Point mutations in a nanobody designed against a jacalin-type lectin domain

The target is a jacalin-type lectin domain-containing protein from Flavobacteriales.

Target sequence: MNHYIIKSIGGGGGSLFDMSTVQSVGIHAGKYVDQIIINGVTHGGGGGDNDGTLILEDDEFVERIDYRAGKYIDYIKFTTNKNRSIAGGGRGGSENTIDGKLIAISGQSGEYVDSLNFLLETN

Starting nanobody, numbered sequentially along the chain: QWQLVESGGGLVQAGGSLRLSCTASGFIFSILMIGWYRQTAGNEREWVAFILRDGATLYADSVKGRFTISRDNAKNTVYLQMNSLKPEDTAVYYCAAYGPNSPTLSWGQGTPVTVSS

This is the structural model for those sequences.
């Protein structure tokens, strides 16, 4: 029997962007995560270095998220069931981990990514 | 703050159909995900279906192919079309929603559905 939960990280600033199922994730980051790019759609500001894009294969999903966050997302790493990953950001905040099959992402953003909400499937 | 109001529950014979409605009052554009859970006596609430704000749909395996969730944004209403109903679909059906300012689900009062054999 499948269970779904939402896990929220980060602060309360910025403007809402809609929840989307995840086929690809890109990150631009520096001291903070400046942009998250979900299915080619950019959320956040124009700063940061391009940390690449992870395009999920048909039987691939993100199963682990490592992050650091405060008023913004300082750092994020997505790791898949095929041991592929994408990561970006700085060393601020405390390290945390979320386990679960990532289904969809929403959040809030402005100059940076302020917050993220993860829809996760758990068993 | 919003409220969720369910309707459309009732008594139906096995093989029949019902359409449930959930109308959200308040600031509906803050709702990121809305859908349905169901509960039988003595059991935890079971997830049934979600529709995301962008229109994407998710279904529990037990209802795939029989239930369809849809959204009418102009009416602030989410529908659950339940076809090919079975006695095991008997439950109280709850509308549930997430928003960015609510770390937990918001719940409706529930609408009972009874499927007789």
């Amino acid at each position: 029997m499948n269970h779904y939960i939402i896990k929220s990280i980060g602060g309360g600033g910025g403007s809402l962007f809609d929840m989307s199922t995840v086929q690809s994730v890109g990150i631009h980051a520096g001291k903070y995560v400046d942009q998250i790019i979900i299915n080619g759609v950019t959320h956040g500001g124009g700063g940061g270095d391009n940390d690449g894009t992870l395009i999920l294969e048909d039987d691939e999903f993100v199963e682990r998220i490592d992050y650091r966050a405060g008023k913004y997302i300082d750092y994020i790493k997505f790791t898949t069931n095929k041991n592929r990953s994408i990561a970006g950001g700085g060393r601020g905040g405390s390290e945390n981990t979320i386990d679960g099959k990532l289904i969809a992402i929403s959040g809030q953003s402005g100059e940076y990514v302020d917050s993220l909400n993860f829809l996760l499937e758990t068993n | 703050q919003w409220q969720l109001v369910e309707s459309g529950g009732g008594l139906v014979q096995a093989g029949g159909s019902l359409r449930l409605s959930c109308t959200a009052s308040g600031f509906i554009f803050s709702i990121l995900m809305i859908g349905w859970y169901r509960q039988t006596a003595g059991n935890e609430r079971e997830w049934v279906a979600f529709i995301l704000r962008d229109g994407a749909t998710l279904y529990a395996d037990s209802v795939k192919g029989r239930f369809t969730i849809s959204r009418d944004n102009a009416k602030n209403t989410v529908y659950l079309q339940m076809n090919s109903l079975k006695p095991e679909d008997t439950a109280v059906y709850y509308c549930a929603a997430y928003g960015p300012n609510s770390p937990t689900l918001s719940w409706g009062q529930g609408t009972p559905v009874t499927v007789s054999s």

Every structure described here, and every gain, loss or neutral effect, is computed rather than measured.

Step 1 is R53S, in CDR2, and predicted affinity is far higher. The starting nanobody cannot be placed reliably on the target, so Arg53 has no contacts to compare. With serine the complex takes a defined shape: Ser53 rests against the target's Asp18, hydrogen bonds to it, and also bonds to the backbone of target Met19. A short hydroxyl side chain probably lets the loop come close enough to reach that backbone. This variant becomes the template, the best design so far and the base for further mutation.

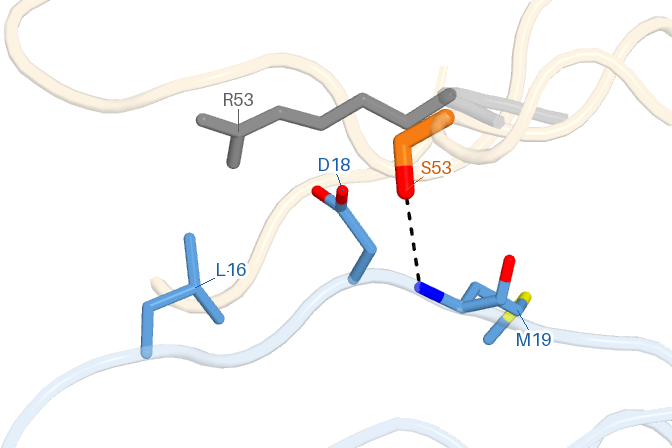
R53S, with the old side chain in gray, the new one in orange, and target residues Leu16, Asp18 and Met19 in blue. Only one of the repeated predictions is pictured each time, with dashes for its possible hydrogen bonds; some don't hold up in repeat predictions, and the text doesn't count them.

Step 2 changes the adjacent CDR2 residue with D54G, and predicted binding is improved. Asp54 lies against the target's Met19 and Ser20, hydrogen bonds to Ser20, and shares a backbone-to-backbone hydrogen bond with Met19. Gly54 keeps only the backbone bond, so the gain comes despite lost contacts. Glycine can adopt backbone angles that strain other residues, which may suit this part of the loop. D54G is kept.

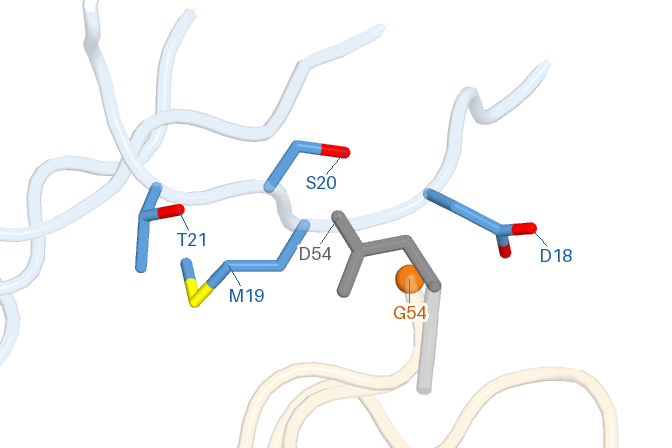
D54G beside target residues Asp18, Met19, Ser20 and Thr21.

Step 3, M33V in CDR1, is predicted to stabilize the complex. Met33 touches both Ile6 and Leu119 of the target, whereas Val33 reaches only Leu119, and the binder's Leu32 loses contact with target Ser106. In exchange, Tyr98 in CDR3 gains a hydrogen bond to the backbone of target Tyr4 and a contact with target Ile5. The shorter side chain seems to leave room for CDR3 to settle against that strand. M33V joins the template.

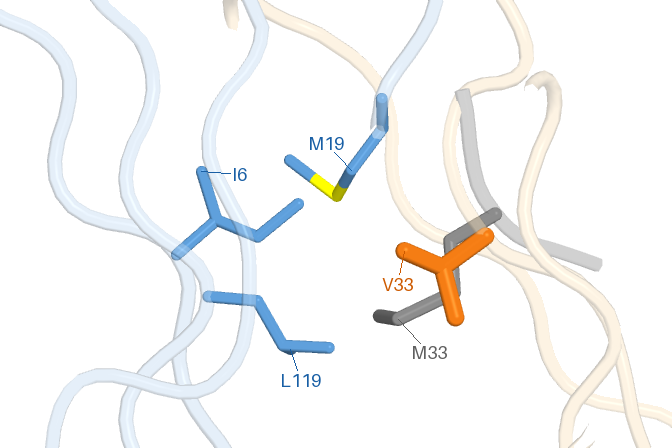
M33V with the target's Ile6, Met19 and Leu119.

In step 4, G54P in CDR2 scores far below the template. Proline touches target Asp18, but it has no amide hydrogen to donate, and glycine's backbone bond to target Met19 is gone. The binder also loses the bond from Ser53 to the Met19 backbone and the contact of Leu32 with target Leu16. The rigid ring probably distorts the loop as well as removing a donor. Gly54 stays.

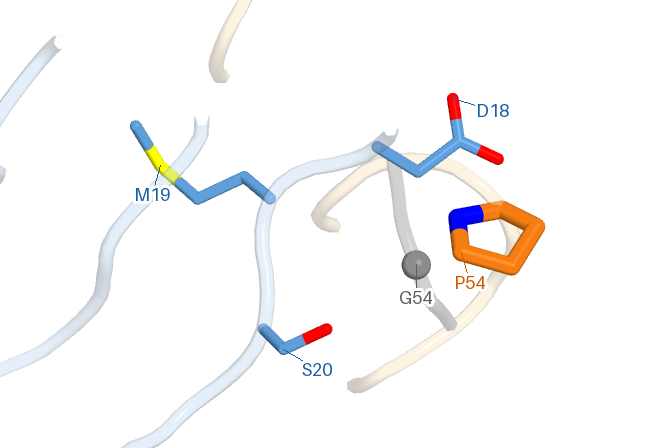
G54P next to Asp18, Met19 and Ser20 of the target.

Step 5 puts an aromatic ring into CDR1 with V33F, and predicted affinity is lower. Phe33 keeps valine's contact with target Leu119 and adds Ile6, while the binder's Tyr98 loses its bond to the target's Tyr4 backbone and its contact with Ile5. Methionine shows the same pattern, which strengthens the inference that bulk at position 33 gets in the way of Tyr98. The template retains Val33.

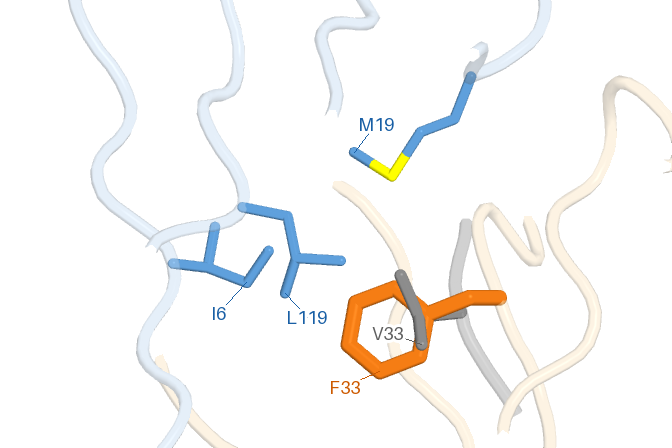
V33F among target residues Ile6, Met19 and Leu119.

Step 6 is A56Y, in CDR2, and it is predicted to be damaging. Ala56 only grazes the target's Thr21. Tyr56 lies against target Ser20 and Thr21 and hydrogen bonds to target Asn39. These additions look favorable, so the contacts do not explain the decline. The mutation is dropped.

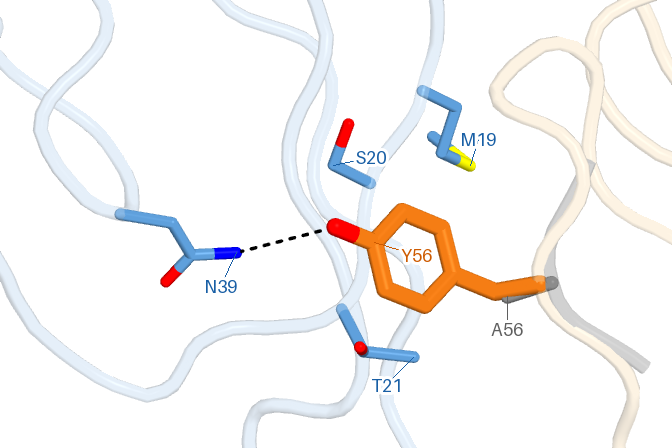
A56Y with target residues Met19, Ser20, Thr21 and Asn39.

Step 7 returns arginine to CDR2 with S53R, and predicted binding is greatly reduced. Arg53 forms a salt bridge with target Asp18 and touches target Leu16, but serine's hydrogen bond to the target's Met19 backbone disappears. Elsewhere on the binder, Leu32 parts from target Leu16 and framework Trp47 from target Asn2. A surface salt bridge competes with water and is often worth little, and here it apparently cannot make up for a poorer fit. Ser53 remains.

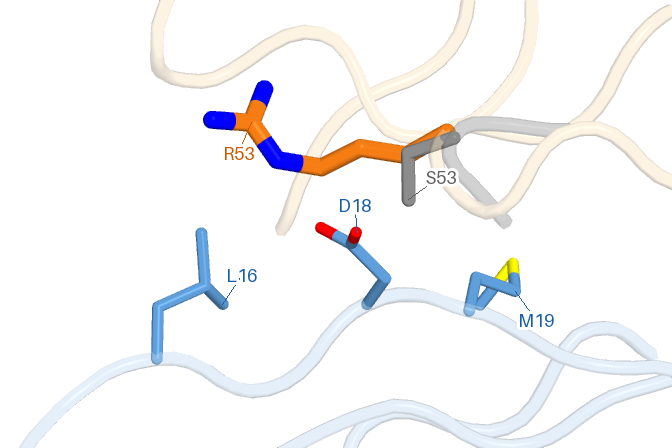
S53R alongside the target's Leu16, Asp18 and Met19.

Step 8, P103Y in CDR3, is predicted to be tolerated, with about the same result as the template. Pro103 makes only marginal contact with target Ile6, and Tyr103 leans on target Lys7 instead. That such different residues do equally well suggests this side chain matters little to the interface. With nothing gained, the template keeps proline.

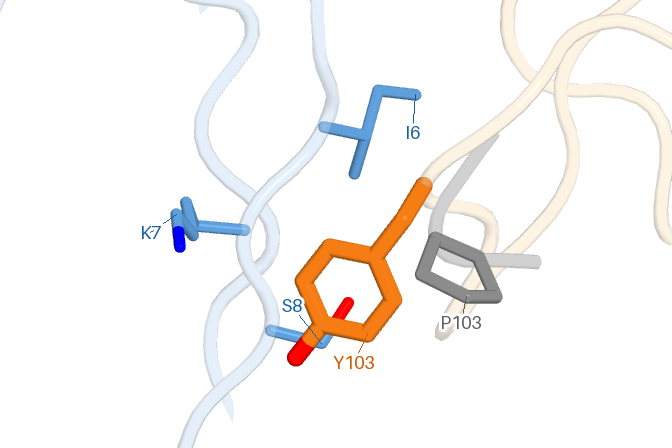
P103Y near target residues Ile6, Lys7 and Ser8.

Step 9 tries G54I in CDR2, which scores below the template. Ile54 preserves the backbone bond to target Met19 and adds contacts with the target's Asp18, Met19 and Ser20. Like aspartate, it touches more of the target than glycine does and still fares worse. The cost may lie in loop shape, since a beta-branched side chain narrows the angles open to the backbone. Glycine is retained.

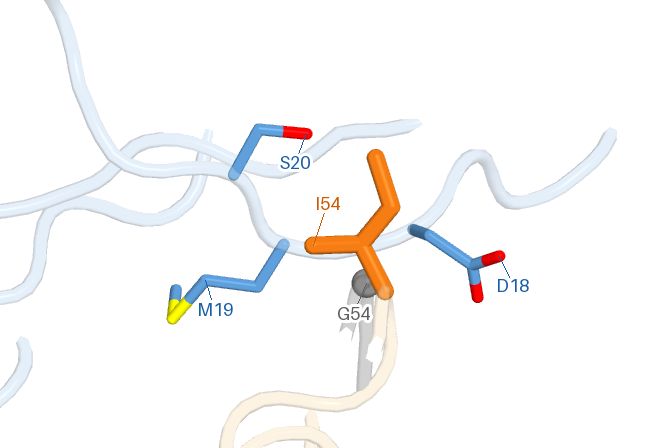
G54I with the target's Asp18, Met19 and Ser20.

With S53W in CDR2, step 10 is predicted to destabilize the complex severely. Trp53 merely brushes target Asp18, giving up serine's close contact there and its bond to the backbone of target Met19. The binder's Asn101 picks up a contact with target Ser8, while its Leu32 loses target Leu16. Taken with arginine, this suggests that a large side chain cannot fit where the serine hydroxyl does. The template is unchanged.

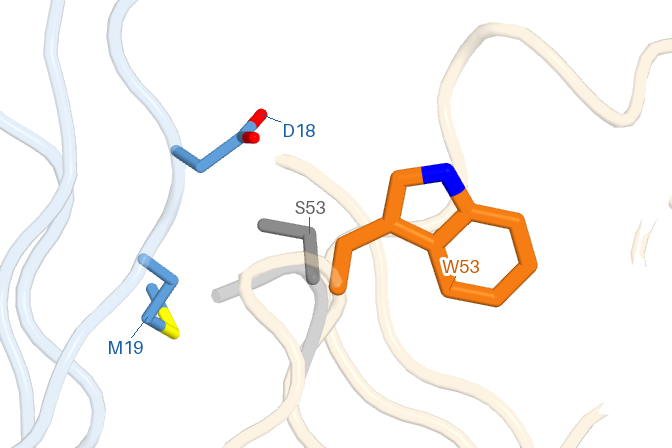
S53W beside target residues Asp18 and Met19.

Step 11 is L52Y, also in CDR2, and predicted affinity is far lower. Leu52 makes a hydrophobic contact with the target's Met19. With tyrosine there is no dependable model of the complex, so no new contacts can be described. A longer, rigid ring with a polar tip plausibly fails to fit the space that leucine fills. Leu52 stays.

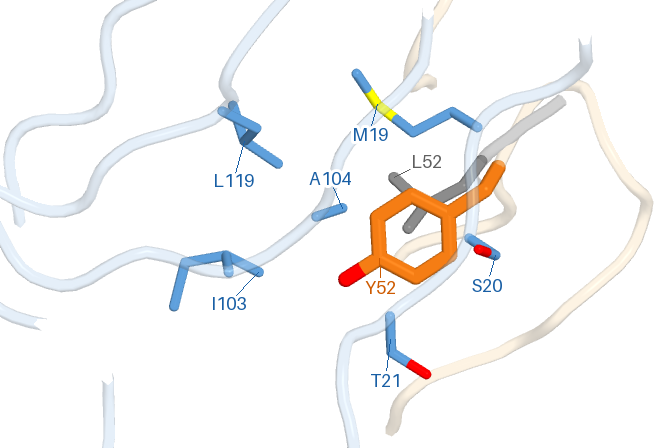
L52Y with target residues Met19, Ser20, Thr21, Ile103, Ala104 and Leu119.

Step 12 makes the same exchange farther along CDR2, L58Y, and it is predicted to be highly damaging. Leu58 sits just within reach of the target's Thr21 and Ile103. Tyr58 makes fuller contact with both, and the binder's Leu32 regains target Ser106. Nothing in these contacts accounts for so large a loss, and the mutation is not carried forward.

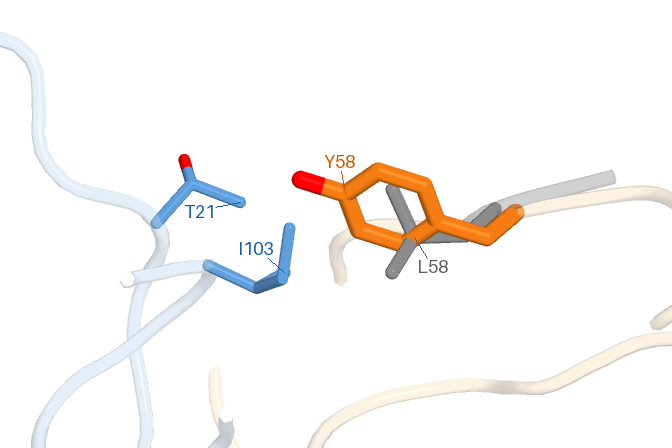
L58Y next to Thr21 and Ile103 of the target.

In step 13, the CDR2 mutation G54F leaves predicted binding sharply reduced. Where Gly54 bonds backbone to backbone with target Met19, the phenylalanine variant has no reliable binding position at all. Acidic, cyclic, branched and aromatic residues have now all done worse than glycine, which points to a need for its flexibility, its small size or both. Gly54 is kept.

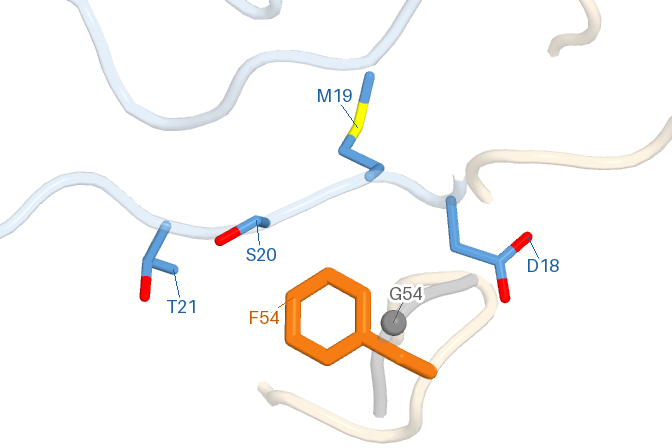
G54F near the target's Asp18, Met19, Ser20 and Thr21.

Step 14 removes a CDR2 side chain with F50G, and the variant scores far below the template. Phe50 rests against the target's Tyr4, and without it the nanobody cannot be positioned with confidence. This aromatic pairing likely buries important nonpolar surface, although glycine could also loosen the nanobody's own structure. Phe50 remains in place.

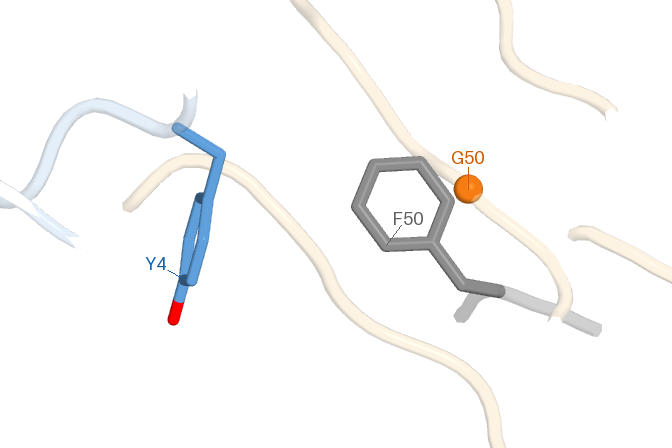
F50G with target residue Tyr4.

Step 15, L105P in CDR3, is predicted to be advantageous. Neither leucine nor proline makes lasting contact with the target, but nearby CDR3 residues change. Asn101 now lies against target Ser8 and gains a hydrogen bond to its backbone, and Ser102 forms a backbone-to-backbone bond with target Ile6. The binder gives up the contacts of Leu32 with target Leu16 and of Tyr98 with target Ile5. Proline probably acts indirectly, holding CDR3 in a shape that pairs with the target strand. L105P enters the template.

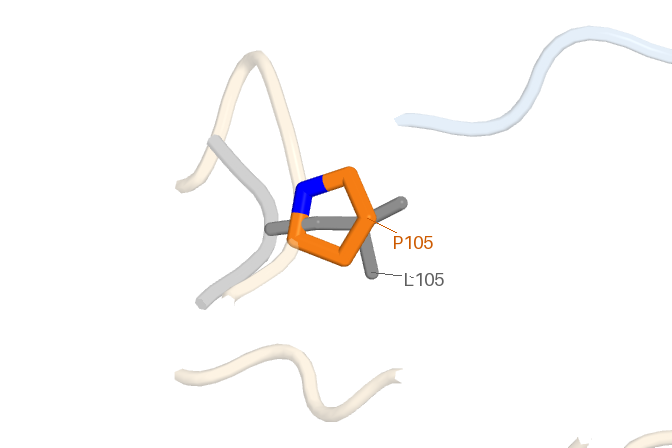
L105P, with no target residue close enough to be drawn.

Step 16 shortens a CDR1 side chain with L32V, and predicted affinity is lower. Leu32 spans the target's Ile6, Met19 and Asn117. Val32 keeps Met19 and picks up target Leu16 but loses the other two, and the binder's Asn101 loses its hydrogen bond to the backbone of target Ser8. Both side chains are hydrophobic, so the difference is likely one of reach and shape. Leu32 is retained.

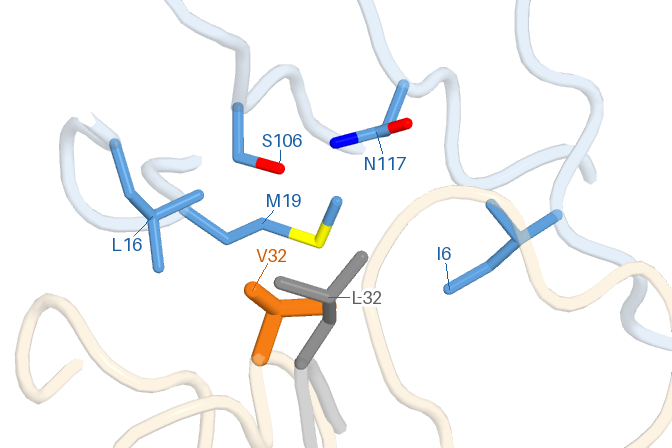
L32V among target residues Ile6, Leu16, Met19, Ser106 and Asn117.

Step 17 is N101G, in CDR3, and predicted binding is essentially unchanged. Gly101 still hydrogen bonds to target Ser8 through its own backbone, but lacks asparagine's packing there and its bond to the Ser8 backbone. The backbone bond with target Ile6 passes from the binder's Ser102 to Pro103, and the binder's Glu46 gains a contact with target Met1. The loop appears to rely mostly on its main chain and to adjust to the loss. The template keeps Asn101.

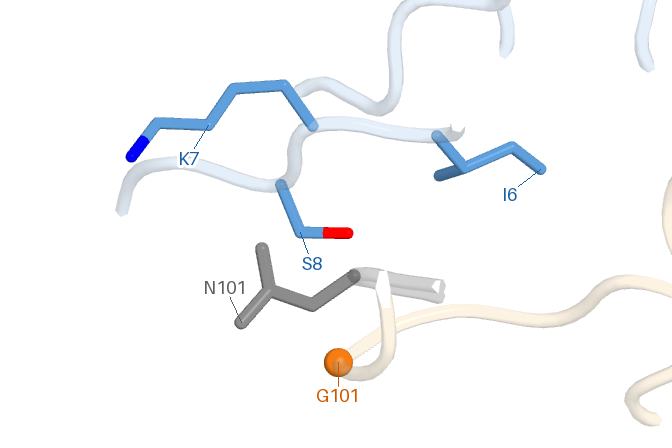
N101G beside the target's Ile6, Lys7 and Ser8.

The best design overall is the template from step 15, which carries M33V, R53S, D54G and L105P. It scores far above the starting nanobody, and its interface is predicted with confidence.

Final sequence: QWQLVESGGGLVQAGGSLRLSCTASGFIFSILVIGWYRQTAGNEREWVAFILSGGATLYADSVKGRFTISRDNAKNTVYLQMNSLKPEDTAVYYCAAYGPNSPTPSWGQGTPVTVSS

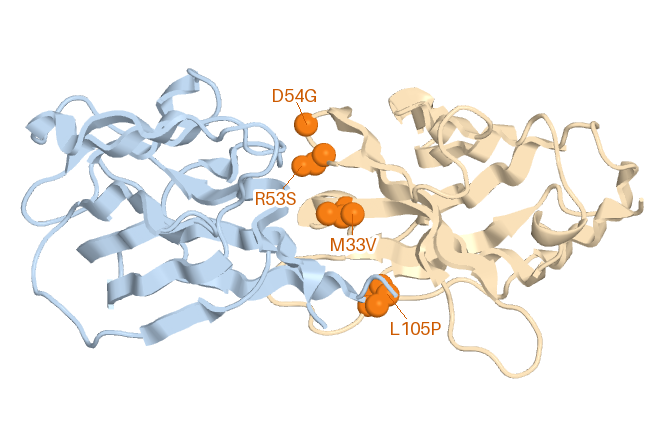
The whole final complex, with the target in pale blue, the binder in pale orange, and the side chains that differ from the start as orange spheres.

Against this target, the predictions favor a CDR2 that fits closely to the target loop from Asp18 to Ser20 and hydrogen bonds to the backbone of Met19. That calls for a small polar serine at binder position 53 and glycine at 54. Arginine and tryptophan at 53 are both very costly, and every alternative tried at 54 does worse, especially proline and phenylalanine.

They also favor hydrophobic side chains of a particular size. The binder's Leu32 reaches target Ile6, Met19 and Asn117, its Leu52 covers target Met19 and Ser20, and a compact Val33 meets target Leu119. Around target Tyr4, the binder places the aromatic rings of Trp47, Phe50 and Tyr98, though only Phe50 is tested by mutation. CDR3 does best when it hydrogen bonds along the target strand at Tyr4, Ile6 and Ser8, apparently helped by proline at 105, while positions 101 and 103 tolerate the substitutions tried.

The changes to avoid, by these predictions, are shrinking binder positions 32 or 50, putting methionine or phenylalanine at 33, and placing tyrosine at 52, 56 or 58. Added bulk often makes new contacts while lowering predicted affinity, so the favored binder has side chains that cover the hydrophobic patch and still let its loops reach the target's backbone.